Client: The target is a bacterial ABC-type quaternary amine transporter: MGMHENIVRGTLCRVEEGFMDIIRVEGVSKSYGDHHVLADLSLTIRKGECFTLLGPSGCGKTVLLRLIAGFESPDAGRIYLDDTLVTDPAEQVEIPPERRGIGLVFQDYAVWPHMTVFDNVAYPLKIAKRPKDEIRTRVMEMVEIVGMKGLEKRLPSELSGGQQQRVALARALVGKPSLLLLDEPLSNLDANLREEMRFEIKALQQKLNVTVLYVTHDQEIGLAISDRVAIMDEHGGIQQIGTPWEIFERAANPFVFNFMGIANFLPVRREQDLLFVGDGTQRIDTELPEGDADHWAAGFRPSDVMLSRTGDGLSGIVRRANFLGATMDYLIEIDGTHLRTSIETHRAISDDLMFRAGDPCRVKFLSLLWFGADQLKEEVGK

The starting minibinder is: SEELIKEIDRNTMKAKITIMEMRALLEEIFKAGYIDEESRRELRDDADELAGSLQKIKETTIELLQ

In silico complex, binder last:
């Protein structure tokens, strides 16, 4: 606390990364009747970071965001914003949303349709009764920052969905909140526009150095915009927190691995220092997994498979070959297990790897993650 | 049904955001001297009760649709 404050005051750009927490959620539980949404959930979010809650639809992400914003109260636990206790039902503490210093963007309520762009963005400052010249200056600055310069007099009906979203962001930010809460803000946009807008949100967050809590079920958005991501499961628990790279490359369990992309799982049996595919006799020549278990699941992405026509590796049969333009995708069977693979088309052509259904192949792995067999059984049994 | 639950949730959030904006306006009306502290407190209590009623409607309806 004191060390970080002194460092920030004396050398603002020397803040040690992520040591100041702006959001602390401590042991938060929430149920609706018999439906348990969050169970003893804890997490922290650092000042100035873009933090994403990522998980399946209906997993409690939006409920957690609303508890942090103060629109609902948890059944138990505590929430702090910037070291201020804002929620604690046991102590009857509940600070209302308008006193939490937050900007909000919700999926379906981005803009007031009867107000111009200028009036939408100005509204929070008008309610706060800021001087008229200050309102004009701050609104015009924010409109330019979100790329809406020249459109100030337009009504939302005259705007694209992406432009409406920029107005919503400008309105949420014009008051200079300490925290921006985004609830699936891009879900109503087509795929190309979503891609464009997610880069713009990250750039805006960095330019304004605002703390962002982003809620989505779209793993591509979570990977693209976040400093850190929390992966939530369908029971309202946190499975992993880390950087996008850590979550994607070093998934803690099969749920996270399968959630973050197309995943293959190959059953592996260890006999002393040897690894075998399933119940068969094919041997895998790779580093042994850490641990004493005899049964494992090897997890890997379609792009982490090396194919060849001859030589070393597991023997497989190409069951399906799909030309997708930039990539060749193959479904390969090894001892009854089907694997999804992907090779860049130019590489497949140059290396003579344009397989057809029925062709034999050899399979090696560029990267493997090891999971316990019981962990995979739990994920598959869902 | 799941569609009905989504609509109730959506409309509850719209109303709560409006209530949040009203509470902010009431604070500015008080700071400007148009109402006294007793009136401010009473109006905020009404807004808080309305928000609580909206939340109860949402929770009860979701339970009944489960």
């Amino acid at each position: 606390m004191g060390m970080h404050e002194n460092i920030v005051r004396g050398t603002l750009c020397r803040v040690e990364e992520g040591f100041m927490d702006i959001i602390r959620v401590e042991g938060v539980s929430k149920s609706y009747g018999d439906h348990h949404v969050l169970a003893d959930l804890s997490l922290t979010i650092r000042k100035g970071e873009c933090f994403t809650l990522l998980g399946p639809s209906g997993c409690g992400k939006t409920v957690l965001l609303r508890l942090i914003a103060g629109f609902e109260s948890p059944d138990a636990g505590r929430i702090y914003l910037d070291d201020t206790l804002v929620t604690d039902p046991a102590e009857q503490v509940e600070i209302p949303p308008e006193r939490r210093g937050i900007g909000l963007v919700f999926q379906d309520y981005a803009v007031w349709p009867h107000m111009t762009v200028f009036d939408n963005v100005a509204y929070p400052l008008k309610i706060a009764k800021r001087p008229k010249d200050e309102i004009r200056t701050r609104v015009m600055e924010m409109v330019e920052i979100v790329g809406m310069k020249g459109l100030e007099k337009r009504l939302p009906s005259e705007l694209s969905g992406g432009q409406q979203q920029r107005v919503a962001l400008a309105r949420a930010l014009v008051g200079k909140p300490s925290l921006l809460l985004l609830d699936e803000p891009l879900s109503n946009l087509d795929a190309n526009l979503r891609e464009e807008m997610r880069f713009e949100i990250k750039a805006l967050q960095q330019k304004l150095n605002v703390t962002v809590l982003y809620v989505t079920h779209d793993q591509e958005i979570g990977l693209a915009i976040s400093d850190r991501v929390a992966i939530m499961d369908e029971h309202g628990g946190i499975q992993q927190i880390g950087t996008p790279w850590e979550i994607f490359e070093r998934a803690a369990n099969p749920f996270v691995f399968n959630f973050m992309g197309i995943a293959n799982f190959l059953p592996v049996r260890r006999e002393q220092d040897l690894l075998f595919v399933g119940d068969g006799t094919q041997r895998i020549d790779t580093e042994l997994p850490e641990g004493d278990a005899d049964h494992w699941a090897a997890g890997f992405r379609p792009s982490d498979v090396m194919l060849s026509r001859t030589g070393d590796g597991l023997s497989g049969i190409v069951r399906r070959a799909n030309f997708l333009g930039a990539t060749m995708d193959y479904l390969i069977e090894i001892d009854g297990t089907h694997l999804r693979t992907s090779i860049e088309t130019h590489r497949a052509i140059s290396d003579d790897l344009m397989f057809r259904a029925g062709d034999p192949c050899r399979v090696k792995f560029l990267s493997l993650l090891w999971f316990g067999a019981d962990q995979l059984k739990e994920e598959v049994g869902k | 049904s799941e569609e009905l639950i989504k609509e109730i949730d959506r409309n509850t959030m719209k109303a709560k955001i409006t209530i949040m904006e009203m509470r902010a306006l009431l604070e500015e009306i008080f700071k400007a001297g148009y109402i006294d502290e007793e009136s401010r407190r009473e109006l905020r209590d009404d807004a808080d009760e309305l928000a609580g009623s909206l939340q109860k409607i949402k929770e009860t309806t979701i339970e009944l649709l489960q």

Consultant: Every structure and binding effect we discuss is predicted, and none is measured.

Client: Does the binder's R23Y variant retain less affinity for the target than the starting design, our reference?

Consultant: Yes, it is predicted to retain less. R23, on the binder's first helix, lies against target E98 and forms a salt bridge with it. Tyrosine has no positive charge to offer, which may be the cost, but the variant cannot be placed reliably on the target, so its contacts are unknown.

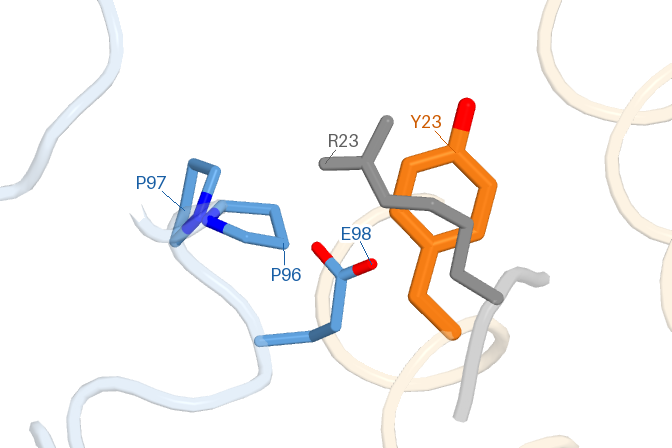
R23Y near target P96, P97 and E98, with the old side chain gray, the new one orange and target residues blue. Each close-up shows one of several predicted models, with close polar atoms joined by dashes; the text counts only contacts that most of the models share.

Client: Should I expect D9E with K58R to leave binding intact, or change it?

Consultant: Expect a change for the worse. Binder D9 pairs with target R66, while K58, on the second helix, pairs with target E72 and also sits near R66. Both mutations keep the charge but lengthen the side chain, so fit may matter here. With no dependable model of the complex, neither can be singled out.

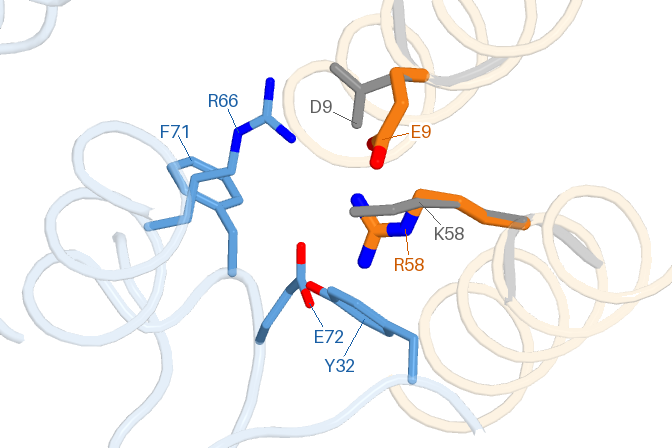
D9E and K58R overlaid on the reference pose, with target Y32, R66, F71 and E72.

Client: If the variant with D9Q and K58E were made, would it lose grip on the target?

Consultant: Yes, its predicted grip would loosen. Its placement is uncertain, but glutamine gives up the charge that pairs with target R66, and glutamate at 58 would face the acidic target E72. Any relief from removing a lysine near R66 apparently falls short.

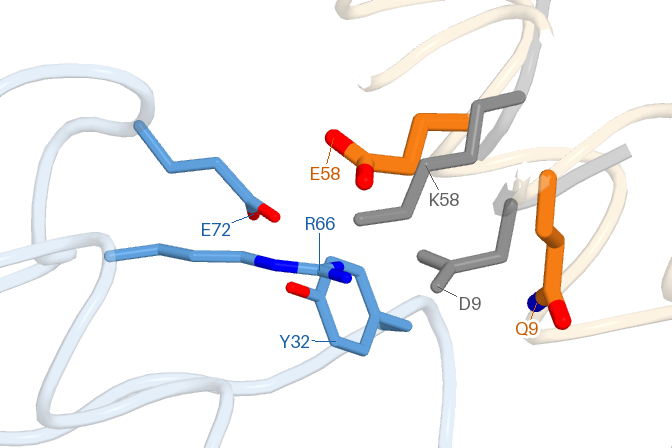
D9Q and K58E overlaid on the reference pose, with target Y32, R66 and E72.

Client: Would the Q55I variant be a stronger or a weaker candidate for binding?

Consultant: Weaker, the prediction suggests. Q55, on the binder's second helix, touches target E72 and hydrogen-bonds to it. No clear binding arrangement emerges for the variant, but isoleucine cannot make that bond and may sit poorly beside a charged group.

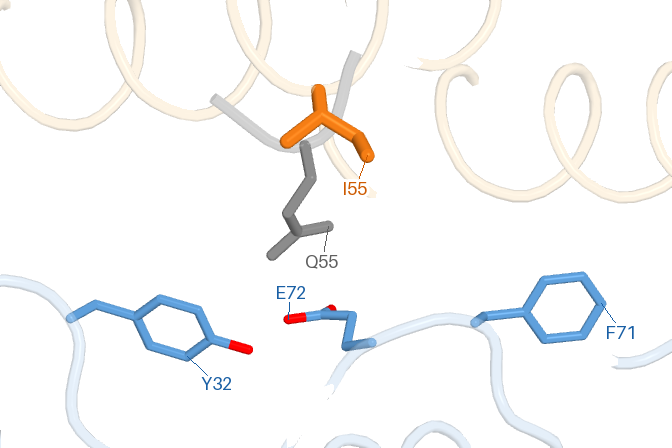
Q55I with target Y32, F71 and E72.

Client: Tell me plainly whether D9Q alone helps or harms binding.

Consultant: It harms predicted binding, even with binder K58 left in place. The variant's own contacts are unresolved, but the likely loss is the salt bridge to target R66, which a neutral amide cannot reproduce.

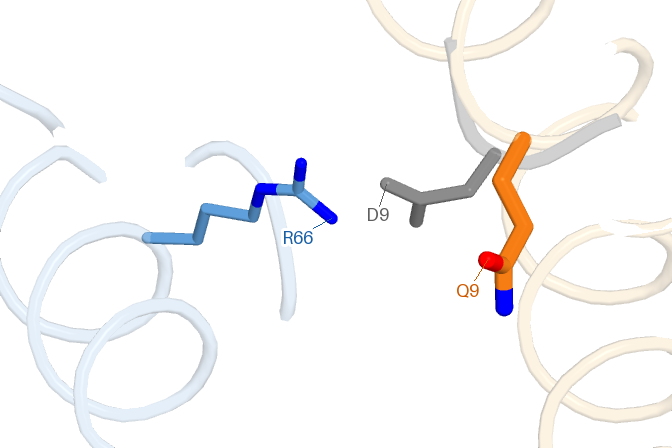
D9Q overlaid on the reference pose, with target R66.

Client: Does K16E with K58F leave binding unchanged?

Consultant: No, computed binding goes down. K16, on the binder's first helix, rests against target F71 and hydrogen-bonds to its backbone. Glutamate cannot donate that bond, and phenylalanine at 58 cannot form the salt bridge to target E72. Either loss could matter, and there is no trustworthy structure to consult.

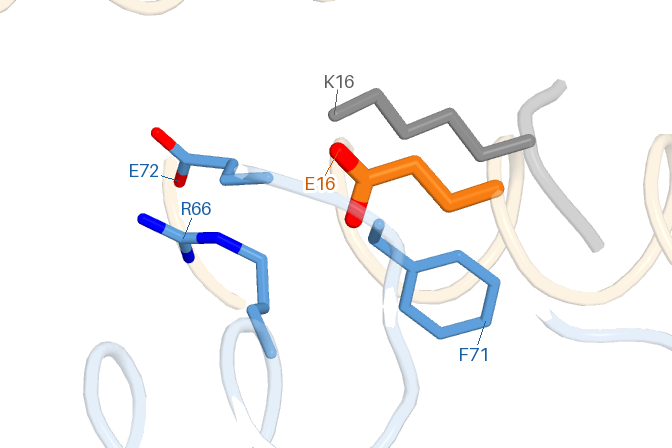
K16E with target R66, F71 and E72.

Client: Does the E21K variant retain less affinity than the reference?

Consultant: Yes, its predicted affinity is lower. E21, on the binder's first helix, leans on target Y123, with target R171 nearby. I infer that a positive charge is unwelcome beside that arginine, although where the lysine ends up is unclear.

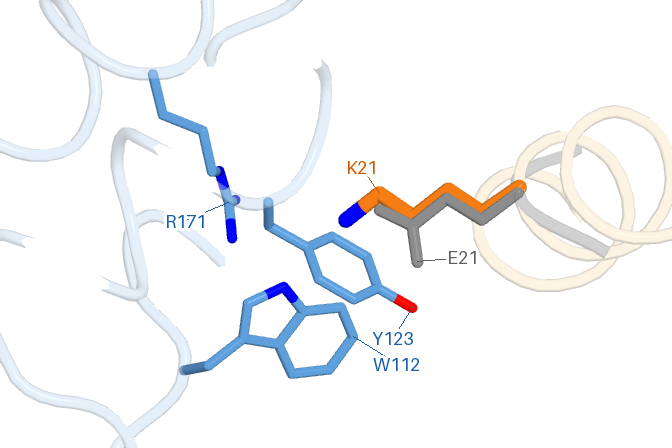
E21K overlaid on the reference pose, with target W112, Y123 and R171.

Client: Should I expect K16P to leave binding intact, or change it?

Consultant: The prediction is a change for the worse, with no settled binding position. Proline cannot replace the lysine's hydrogen bond to the backbone of target F71. It also tends to disrupt helices, so neighboring contacts may suffer too.

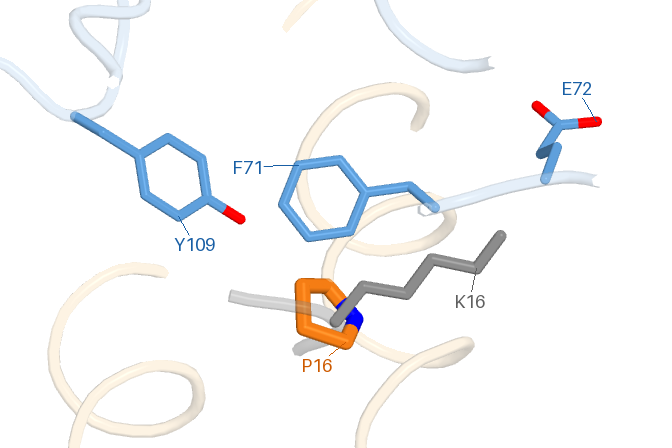
K16P with target F71, E72 and Y109.

Client: If the K16W variant were made, would it lose grip?

Consultant: Yes, its grip is expected to loosen. Tryptophan could in principle lie against target F71, but no convincing complex results. All the replacements at binder position 16 fare worse, which suggests that lysine's slender chain and hydrogen-bonding tip suit this spot.

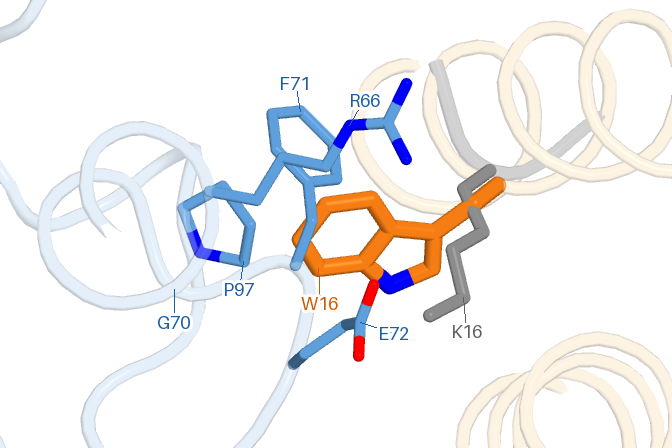
K16W overlaid on the reference pose, with target R66, G70, F71, E72 and P97.

Client: Would E59M with E63H make a stronger or a weaker candidate?

Consultant: Weaker, it seems from the prediction. Both sit on the binder's second helix, where E59 forms a salt bridge with target K30 and touches target Y32, while E63 has no lasting contact. Losing that bridge may outweigh removing a negative charge near target E72, but the mutations come together and the variant's geometry is uncertain.

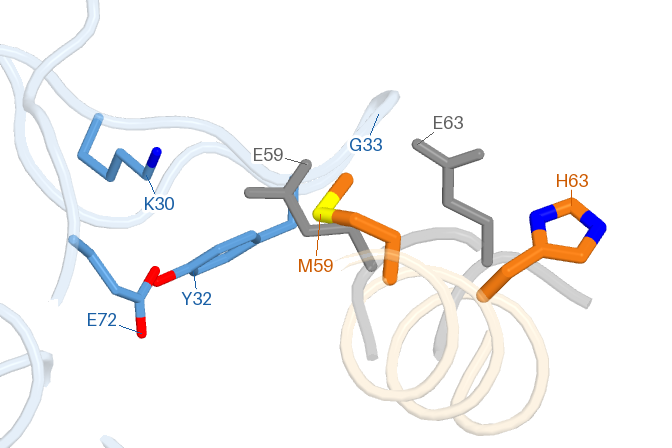
E59M and E63H with target K30, Y32, G33 and E72.

Client: Tell me plainly whether E21D helps or harms.

Consultant: Neither, really, as predicted binding is about the same. The shorter aspartate still touches target Y123 and adds a salt bridge to target R171. The contacts do not explain why that brings no gain. The starting design remains the reference.

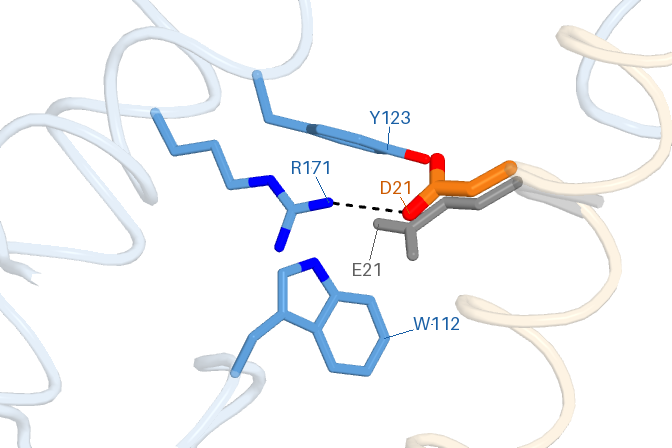
E21D with target W112, Y123 and R171.

Client: Does E21Y with D46L leave binding unchanged?

Consultant: No, predicted binding goes up by a large margin. Binder Y21 keeps the contact with target Y123 and also reaches target W112, and an aromatic ring plausibly suits these neighbors better than a charged side chain does. Position 46, on the second helix, has no steady target contact before or after, though leucine generally favors a helix more than aspartate. This step cannot divide the credit between them.

Elsewhere, binder K58 gains a hydrogen bond to target Y32 and settles against Y32 and E72. Binder E59 loses its bridge to target K30 but also leaves the vicinity of the like-charged E72. Both mutations are carried into the new reference.

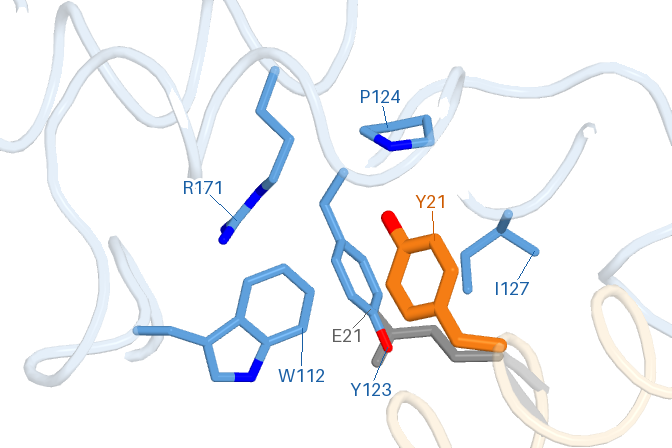
E21Y with target W112, Y123, P124, I127 and R171.

Client: With E42L added, does the binder retain less affinity than this reference?

Consultant: No, it is predicted to hold more. E42, on the binder's second helix, makes no persistent contact, whereas leucine lies against target Y123, probably extending the nonpolar contact around that ring.

The binder also shifts. Its Y21 reaches target I127, and its D36 and E38 form salt bridges with target K129. In exchange, binder R44 loses its bridge to target E98, and binder Q55 lets go of target E72. The gain may reflect this whole rearrangement, and E42L joins the reference.

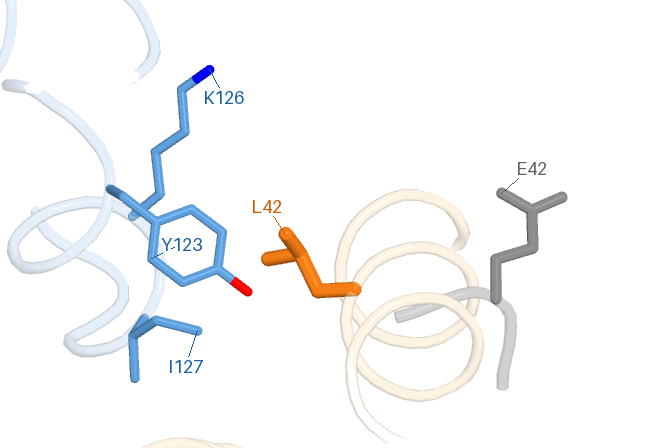
E42L with target Y123, K126 and I127, with the binders before and after the mutation superimposed.

Client: Should I expect M13Y with E28Y to leave binding intact, or change it?

Consultant: Expect a large change for the worse. On the binder's first helix, M13 nestles among target R66, F71 and F106, while E28 lies against target A128 and K129. A rigid ring may not fit where flexible methionine does, or tyrosine may suit K129 less than glutamate. The variant has no reliable placement, and either mutation could be responsible, so neither is kept.

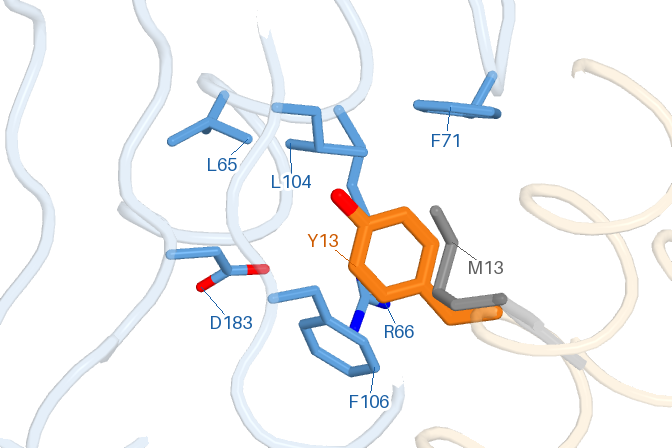
M13Y with target L65, R66, F71, L104, F106 and D183.

Client: Which design is best overall?

Consultant: The one carrying E21Y, E42L and D46L, which has a confidently modelled interface and is predicted to bind far better than the start: SEELIKEIDRNTMKAKITIMYMRALLEEIFKAGYIDEESRRLLRDLADELAGSLQKIKETTIELLQ

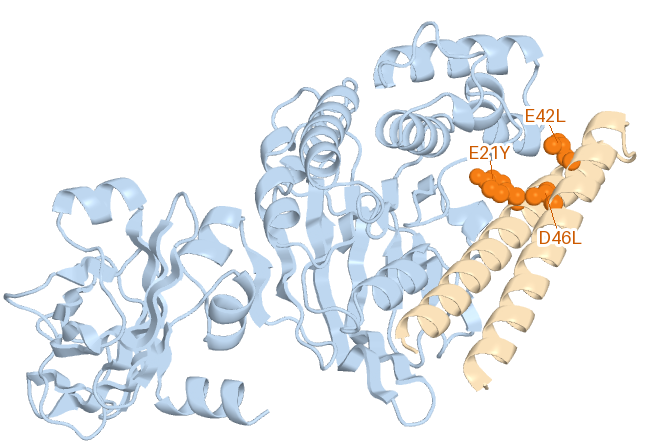
The whole final complex, with the target pale blue, the binder pale orange and the side chains changed by E21Y, E42L and D46L as orange spheres.

Client: What does this target want from a binder?

Consultant: The predictions favor nonpolar side chains over two target patches. Binder M13, I17 and M20 cover the one around target F71 and F106. At the other, an aromatic Y21 meets target W112, Y123, P124 and I127, supported by binder L25 on I127 and by L42 and, in the final pose, L46 on Y123.

Around these, they favor complementary polar groups: binder D9 for target R66, R10 for target D108, K16 for the backbone of target F71, R23 beside target E98, and D36, E38 and S39 for target K129.

They argue against glutamine at binder position 9, proline or tryptophan at 16, lysine at 21, tyrosine at 23, and paired tyrosines at 13 and 28. Isoleucine at 55 is also disfavored in the starting design, although the best design manages without Q55's contacts. Mutations at 58, 59 and 63 appear only in pairs, so the case against each is less certain.